Mutating a minibinder against an SDR family oxidoreductase

The surface that this binder covers consists of an exposed β-strand edge and the helices on either side of it, where hydrophobic patches are bordered by charged residues. The target is an SDR family oxidoreductase from Hyphomicrobiales, possibly one domain of a larger protein. All structures and outcomes here are computed, and none has been checked by experiment.

Target sequence: MIVTSSNSGVFYDHEMIAYATSKHAAVAMVKQIAIDYGKHNVRVNALCPGWVDTPFNDAFTRQMGGRDALLAYVKGKNPMGRFASVEEIAEAILFLASDRSSFMTGHALVIDGGESVS

Starting binder, 67 residues: SRRRRYREALRLLREMTDFNVVVVIYRRGPDGDDDSPVPIPVKIDDPATRERVLARLEREVAAILAS

Predicted structure:
């Protein structure tokens, strides 16, 4: 999940709801398009990342009270206890955008350090 | 190439600020080269946004098929 800045407290609750909602919506959308276009050799999949370490988080880090507070928050949000790097997410995009996933269509691939199952 | 697509994905991820899902549309080209890998970062946060995103994805696929 990519963090967008807002007021503290409210941001935490809304992001958890938004994450669950976005995964469900992604599944529905990619399934619909995959069904419609599979016969045209078009695959459509979604990637649903958890927390990703990007400069976008800088404002949220300040709202949390610094990097240590953010890391403590993220450590409690997934079994792997950390952000994903942008490199890890880019590799997942490449997997979906290649023949290495040639029989995969209509799938929502979650890459979130186990957050959604914990 | 893979290296080019990797660098494009990194640029997309570092530059985008308001997304929670990346939709990946892929069609293998007739010569064995992919010719339309299209990663589309989207923000899905309500039913109206979902419908707009779906309409966009339909247009992107249609453009791929027309090329």
């Amino acid at each position: 999940m990519i963090v967008t800045s807002s007021n503290s407290g409210v941001f935490y609750d809304h992001e958890m709801i938004a994450y669950a909602t976005s995964k469900h919506a992604a599944v529905a959308m990619v399934k619909q398009i995959a069904i419609d276009y599979g016969k045209h050799n078009v695959r459509v999949n979604a990637l649903c990342p958890g927390w990703v370490d990007t400069p976008f988080n800088d404002a949220f880090t300040r709202q949390m009270g610094g990097r240590d507070a953010l890391l403590a928050y993220v450590k409690g949000k997934n079994p792997m206890g950390r952000f994903a790097s942008v490199e890890e997410i880019a590799e997942a995009i490449l997997f979906l955008a290649s023949d290495r996933s040639s029989f995969m269509t209509g799938h929502a691939l979650v890459i979130d350090g186990g957050e959604s199952v914990s | 190439s893979r290296r080019r697509r990797y660098r494009e994905a990194l640029r997309l991820l570092r530059e985008m600020t308001d997304f929670n899902v990346v939709v990946v549309i892929y069609r293998r080209g007739p010569d064995g080269d992919d010719d339309s890998p299209v990663p589309i970062p989207v923000k899905i946060d309500d039913p109206a946004t979902r419908e707009r995103v779906l309409a966009r994805l339909e247009r992107e696929v249609a453009a791929i098929l027309a090329s």

The binder's first strand pairs with the target's strand through backbone hydrogen bonds to target R43, N45 and L47. Its first helix lies along the target helix running from V86 to L94, and its second crosses target M29, I33 and Y37. Each round mutates the incumbent, the best binder so far, and is judged against it.

Round 1, Y26Q+R50L, is predicted to be harmless but no improvement, so the starting design stays. At the end of the binder's first strand, glutamine keeps the tyrosine's hydrogen bond to target D99 and adds one to target R43. In the second helix, leucine covers target A25 and M29 as arginine did, suggesting that the charge is dispensable there.

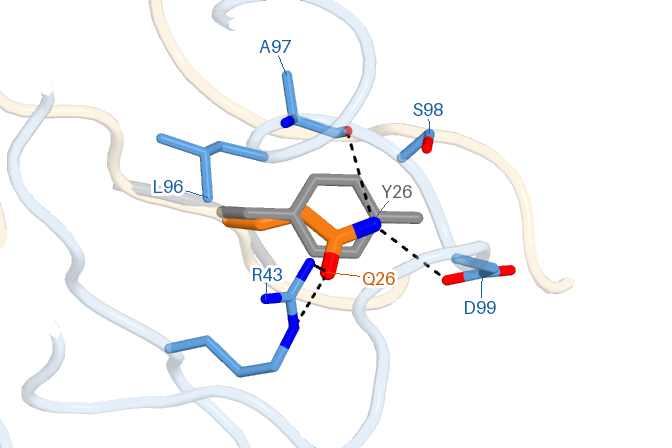
Y26Q beside target R43, A97 and D99, with the old side chain gray, the new one orange and target residues blue. The close-ups each come from a single predicted structure, whose polar contacts are dashed; the description keeps to bonds found in a majority of the models.

In round 2, Y26F+R50Q+L57E scores far below the incumbent. Phenylalanine lacks the hydroxyl that bonded to target D99, Q50 loses target M29, and E57 puts a charge beside hydrophobic target I33. The binder shifts, and its R2 loses a salt bridge to target E91. Any of the three mutations could be responsible.

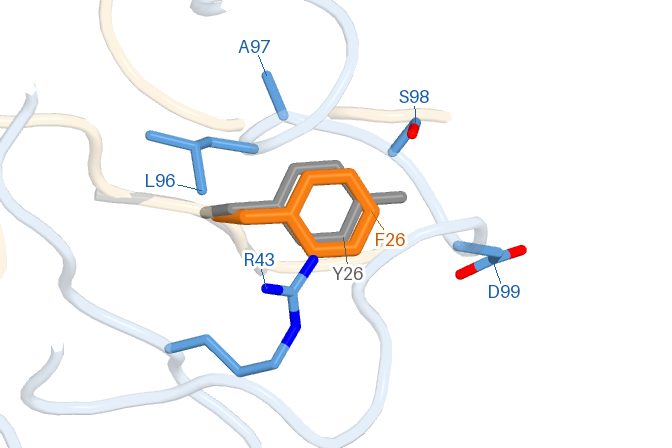
Y26F with target R43, A97, S98 and D99.

Round 3 tries L13A+I25K+E58N, which comes out far behind in the prediction. The complex is too uncertain for new contacts to be read. Binder L13 had filled a patch formed by target V86, I89, A90 and I93, and binder I25 had rested against target V44. Shrinking one and charging the other plausibly removes hydrophobic support, while E58N alters a hydrogen-bond partner of target Y37.

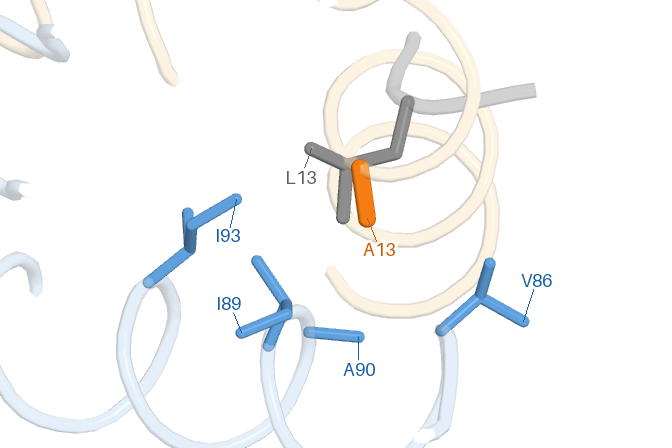
L13A with target V86, I89, A90 and I93.

D18V+R27N, in round 4, is predicted to be very harmful, again leaving no reliable placement. These loop residues flank the binder's first strand. R27 had touched target V42, while D18 had no steady partner, so the contacts explain little.

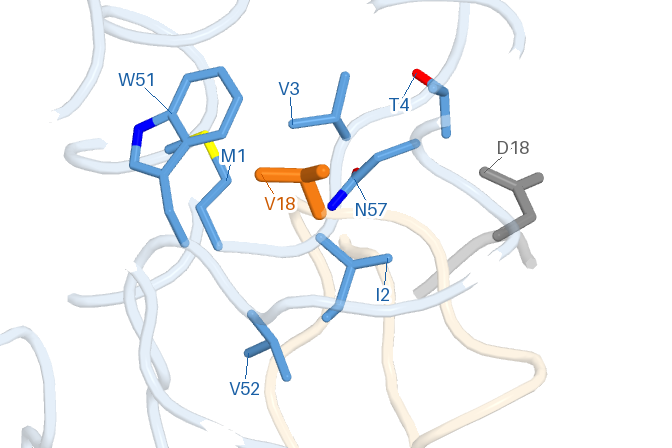
D18V, overlaid on the incumbent's pose, near target I2, V3 and T4.

With L57F+E58M+V61L in round 5, the modelled interaction gets much weaker. In the second helix, F57 engages target M29 and I33, M58 only grazes target Y37, and L61 trades target V42 for I33. Binder A9, Y26 and L54 each lose a contact, so the added bulk may disturb the wider fit.

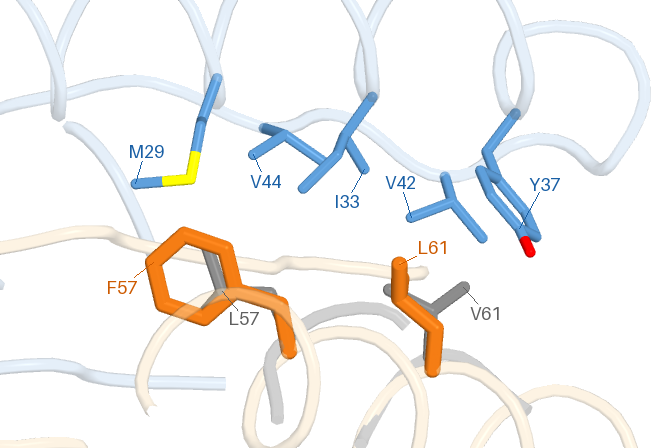
V61L and L57F among target M29, I33, Y37 and V42.

Round 6 brings P39M+D46S, which ranks higher and becomes the incumbent. In the binder's second strand, methionine meets target I93 as proline did, and its flexible hydrophobic chain may fit there better. Loop position 46 has no steady partner before or after. Binder R5 gains target L94 and binder L57 gains target M29, while L65 loses target V42. Neither mutation can be credited alone.

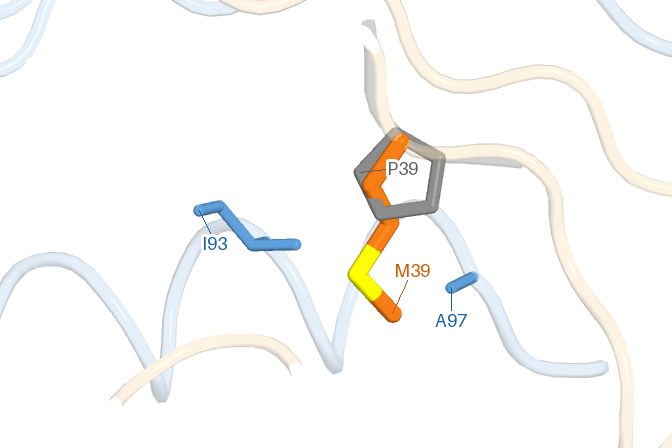
P39M near target I93 and A97.

R2W+M39L scores below the new incumbent in round 7. Tryptophan keeps the first helix's contact with target L94 and removes a like charge near target R100, but gives up the salt bridge to target E91. L39 still touches target I93. The lost ion pair is a plausible cost, as is binder L57 leaving target M29.

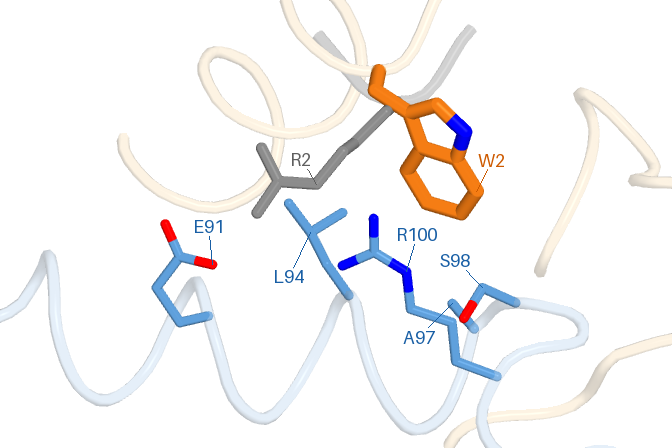
R2W with target E91, L94 and R100.

In round 8, I25E+Y26T+V61F ranks far lower, and the binder cannot be placed with confidence. Glutamate replaces the hydrophobic partner of target V44, threonine is probably too short to reach target D99, and phenylalanine may crowd target Y37. Position 25 has now taken either charge in a heavy loss, though never alone.

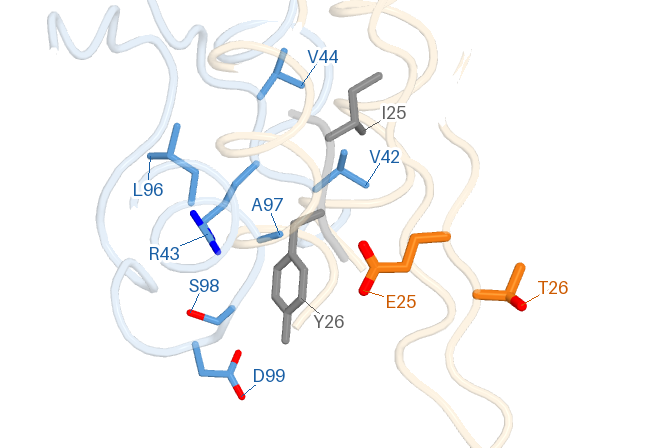
Y26T and I25E, overlaid on the incumbent's pose, with target R43, V44 and D99.

Round 9, L13I+V53Y+L57I, comes out level in the prediction and is not adopted. Binder I13 retains target V86, I89 and I93 but not A90. Y53 still meets target M29, and I57 still meets target M29 and I33. Conservative hydrophobic swaps appear tolerable at 13 and 57, and position 53 has room for a ring.

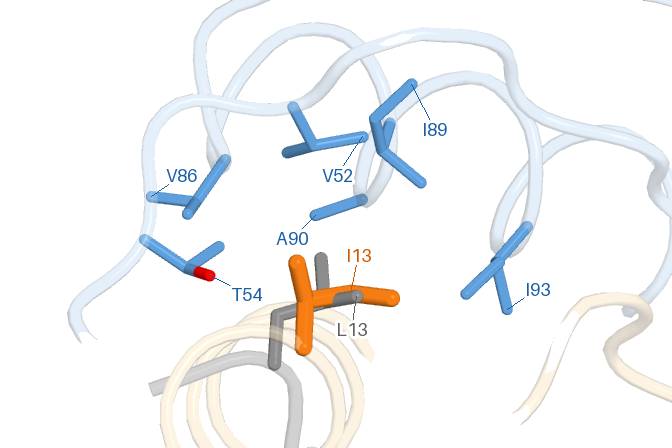
L13I with target V86, I89, A90 and I93.

The modelled interaction gets much weaker with R2Q+L13Y+V22A in round 10. Q2 loses the salt bridge to target E91. Y13 reaches target P49 but leaves A90, and may be too large for the patch. A22 keeps its backbone bond to target L47 but no longer reaches target I93, a reminder that strand pairing and side-chain packing are separate contributions.

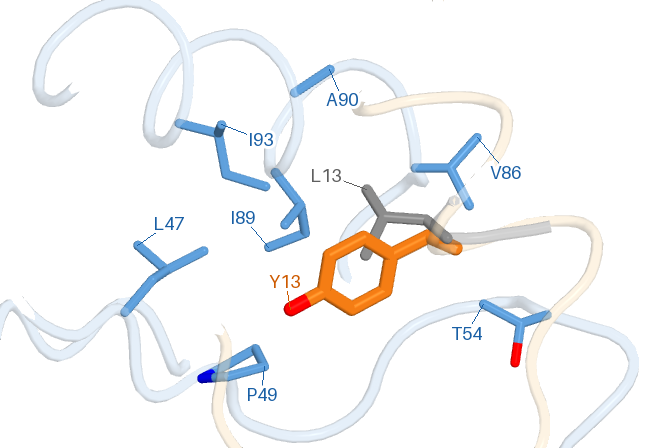
L13Y with target P49, V86, I89 and I93.

Round 11 tests E51A+V53T, which is predicted to be harmless and leaves the incumbent in place. Both sit in the second helix, where position 51 has no steady target contact. Threonine, shaped much like valine, keeps the contact with target M29, so position 53 seems undemanding.

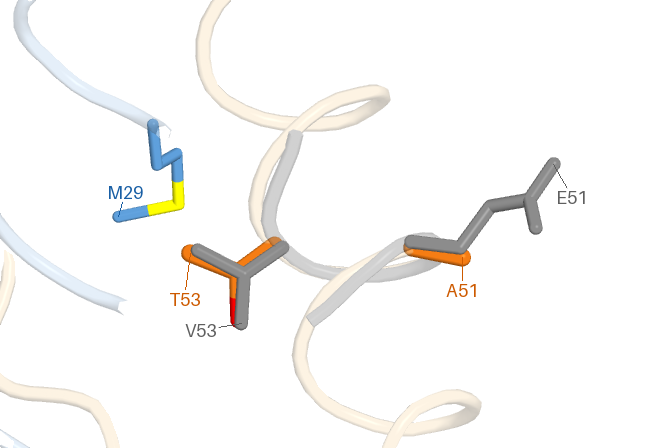
V53T and E51A with target M29.

V21L+Y26R+L65A comes out far behind in the prediction for round 12. Binder L21 and A65 keep their predecessors' partners, target A26 for the first and target Y37 and H40 for the second. R26 forms a salt bridge with target D99, but sits close to the like charge of target R43 and loses target A97 and S98. Binder R28 also loses packing against D99. The new ion pair may not repay these costs.

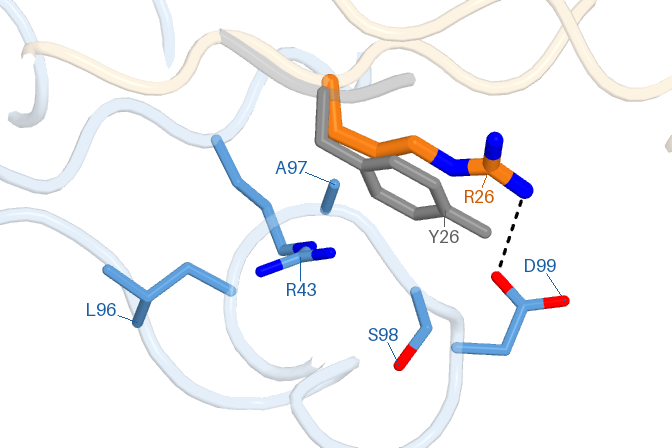
Y26R with target R43, A97, S98 and D99.

Round 13, R27E+L57R, scores far below the incumbent. Binder E27 still touches target V42, but R57 leaves target M29 and I33 for target M16. The binder shifts, and its I44, V53 and L54 all lose target M29. As in round 2, a charge at 57 accompanies a displaced binder, suggesting that this patch needs a nonpolar partner.

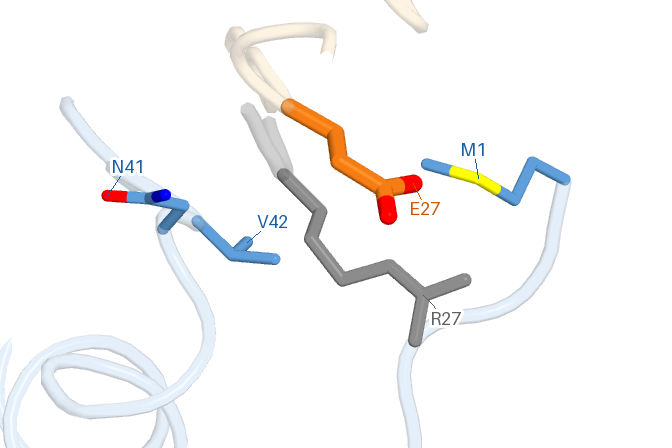
R27E, with the incumbent overlaid on the variant's pose, near target N41 and V42.

In round 14, Y6R+V53T ranks about the same, and the incumbent stays. Arginine in the first helix gives up the tyrosine's contact with target A90, keeps target L94 and forms a salt bridge with target E91. T53 again touches target M29. The ion pair may roughly offset the lost aromatic packing.

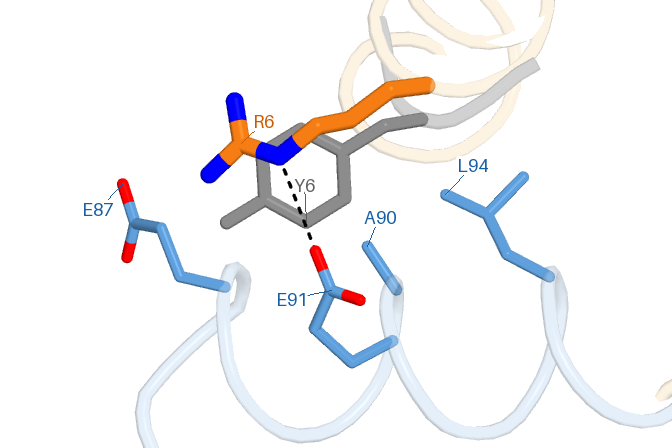
Y6R with target A90, E91 and L94.

M16A+L54F+A62E is predicted to be helpful in round 15 and takes over as the incumbent. In the second helix, F54 adds target Q32 to the leucine's partners, M29 and I33. E62 lies against target Y37 and hydrogen bonds to it, which alanine could not do, while binder E58 loses its own bond to that tyrosine. Loop position 16 only brushes target F56 either way. The gain probably comes from the helix, though no variant separates the mutations.

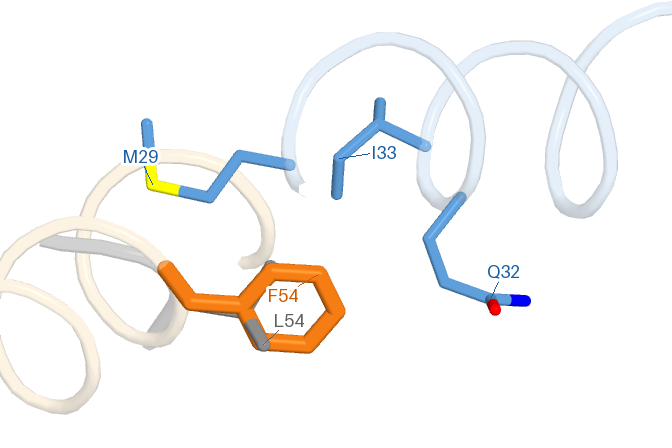
L54F with target M29, Q32 and I33.

Round 16, I44L+P47L+E58R, scores level with this incumbent and is not kept. Loop residue L44 extends from target M29 to target S22, A25 and A26, while binder position 47 stays out of contact. R58 removes a like charge near target D36 but forms no salt bridge, and binder R5 loses its bond to the backbone of target A97. Broader contact brings no predicted gain here.

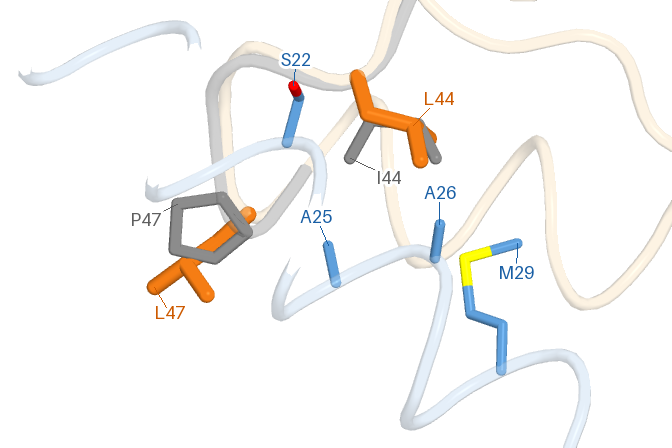
I44L and P47L with target S22, A25, A26 and M29.

With T17S+L57F in round 17, the modelled interaction gets weaker. Serine lacks the threonine's methyl group and only skims target F56, and nearby binder F19 loses target I2. F57 has the same partners as leucine, target M29 and I33. Looser loop packing could explain the result, but F57 was also present in the loss in round 5.

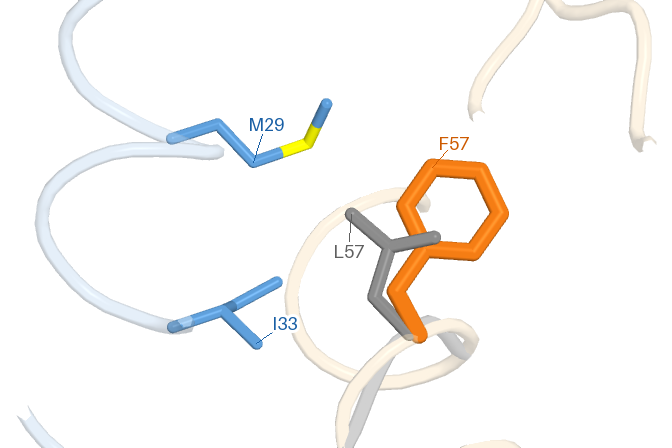
L57F with target M29 and I33.

Round 18 tries A16I+M39Q, which ranks lower. Binder I16 has no steady target contact despite its larger size. Q39 still touches target I93, but presents a polar amide to a hydrophobic side chain, probably a poorer match than methionine.

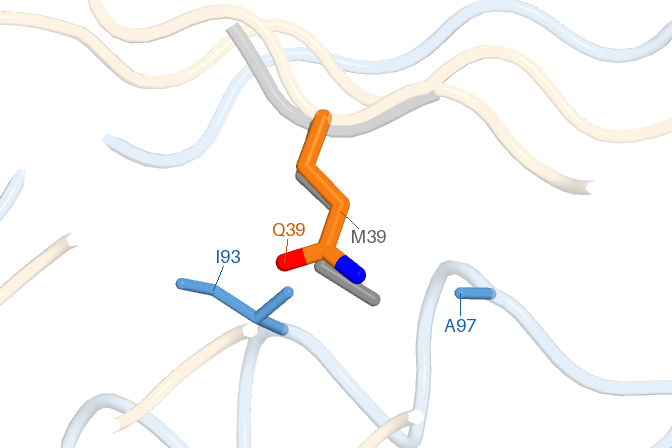
M39Q near target I93 and A97.

The best design is the incumbent from round 15, carrying P39M+D46S+M16A+L54F+A62E. It ranks higher than the start, and its interface is predicted with confidence.

Final sequence: SRRRRYREALRLLREATDFNVVVVIYRRGPDGDDDSPVMIPVKIDSPATRERVFARLEREVEAILAS

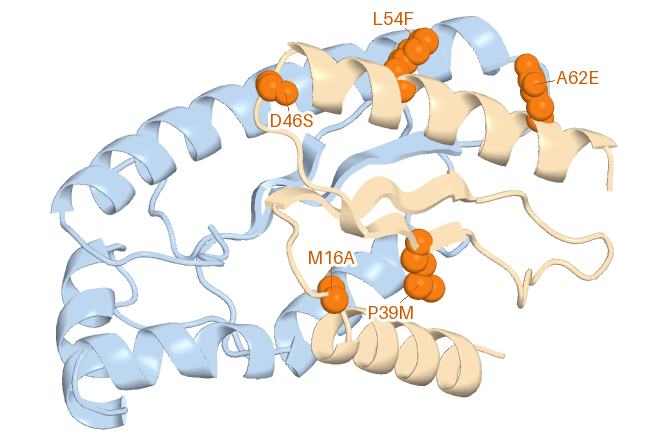
The whole final complex, with the target pale blue, the binder pale orange and side chains that differ from the start as orange spheres.

The predictions favor a binder that pairs its strand with target R43, N45 and L47 and packs both flanks, although mutations tested in groups leave individual roles uncertain. Around target V86, I89 and I93, they favor leucine or isoleucine at binder position 13, valine at 22 and methionine at 39. Against target M29 and I33, they favor phenylalanine at 54 and leucine or isoleucine at 57. Binder I25 against target V44 and T17 against target F56 appear worth keeping.

At the rim, the favored binder residues are arginine at 2 for target E91, tyrosine or glutamine at 26 for target D99, and glutamate at 62 for target Y37. Binder positions 6, 50, 51 and 53 tolerate the changes seen in the level rounds. The predictions argue against charges at 25 or 57, arginine at 26, a much smaller or larger side chain at 13, and extra bulk at 57 or 61.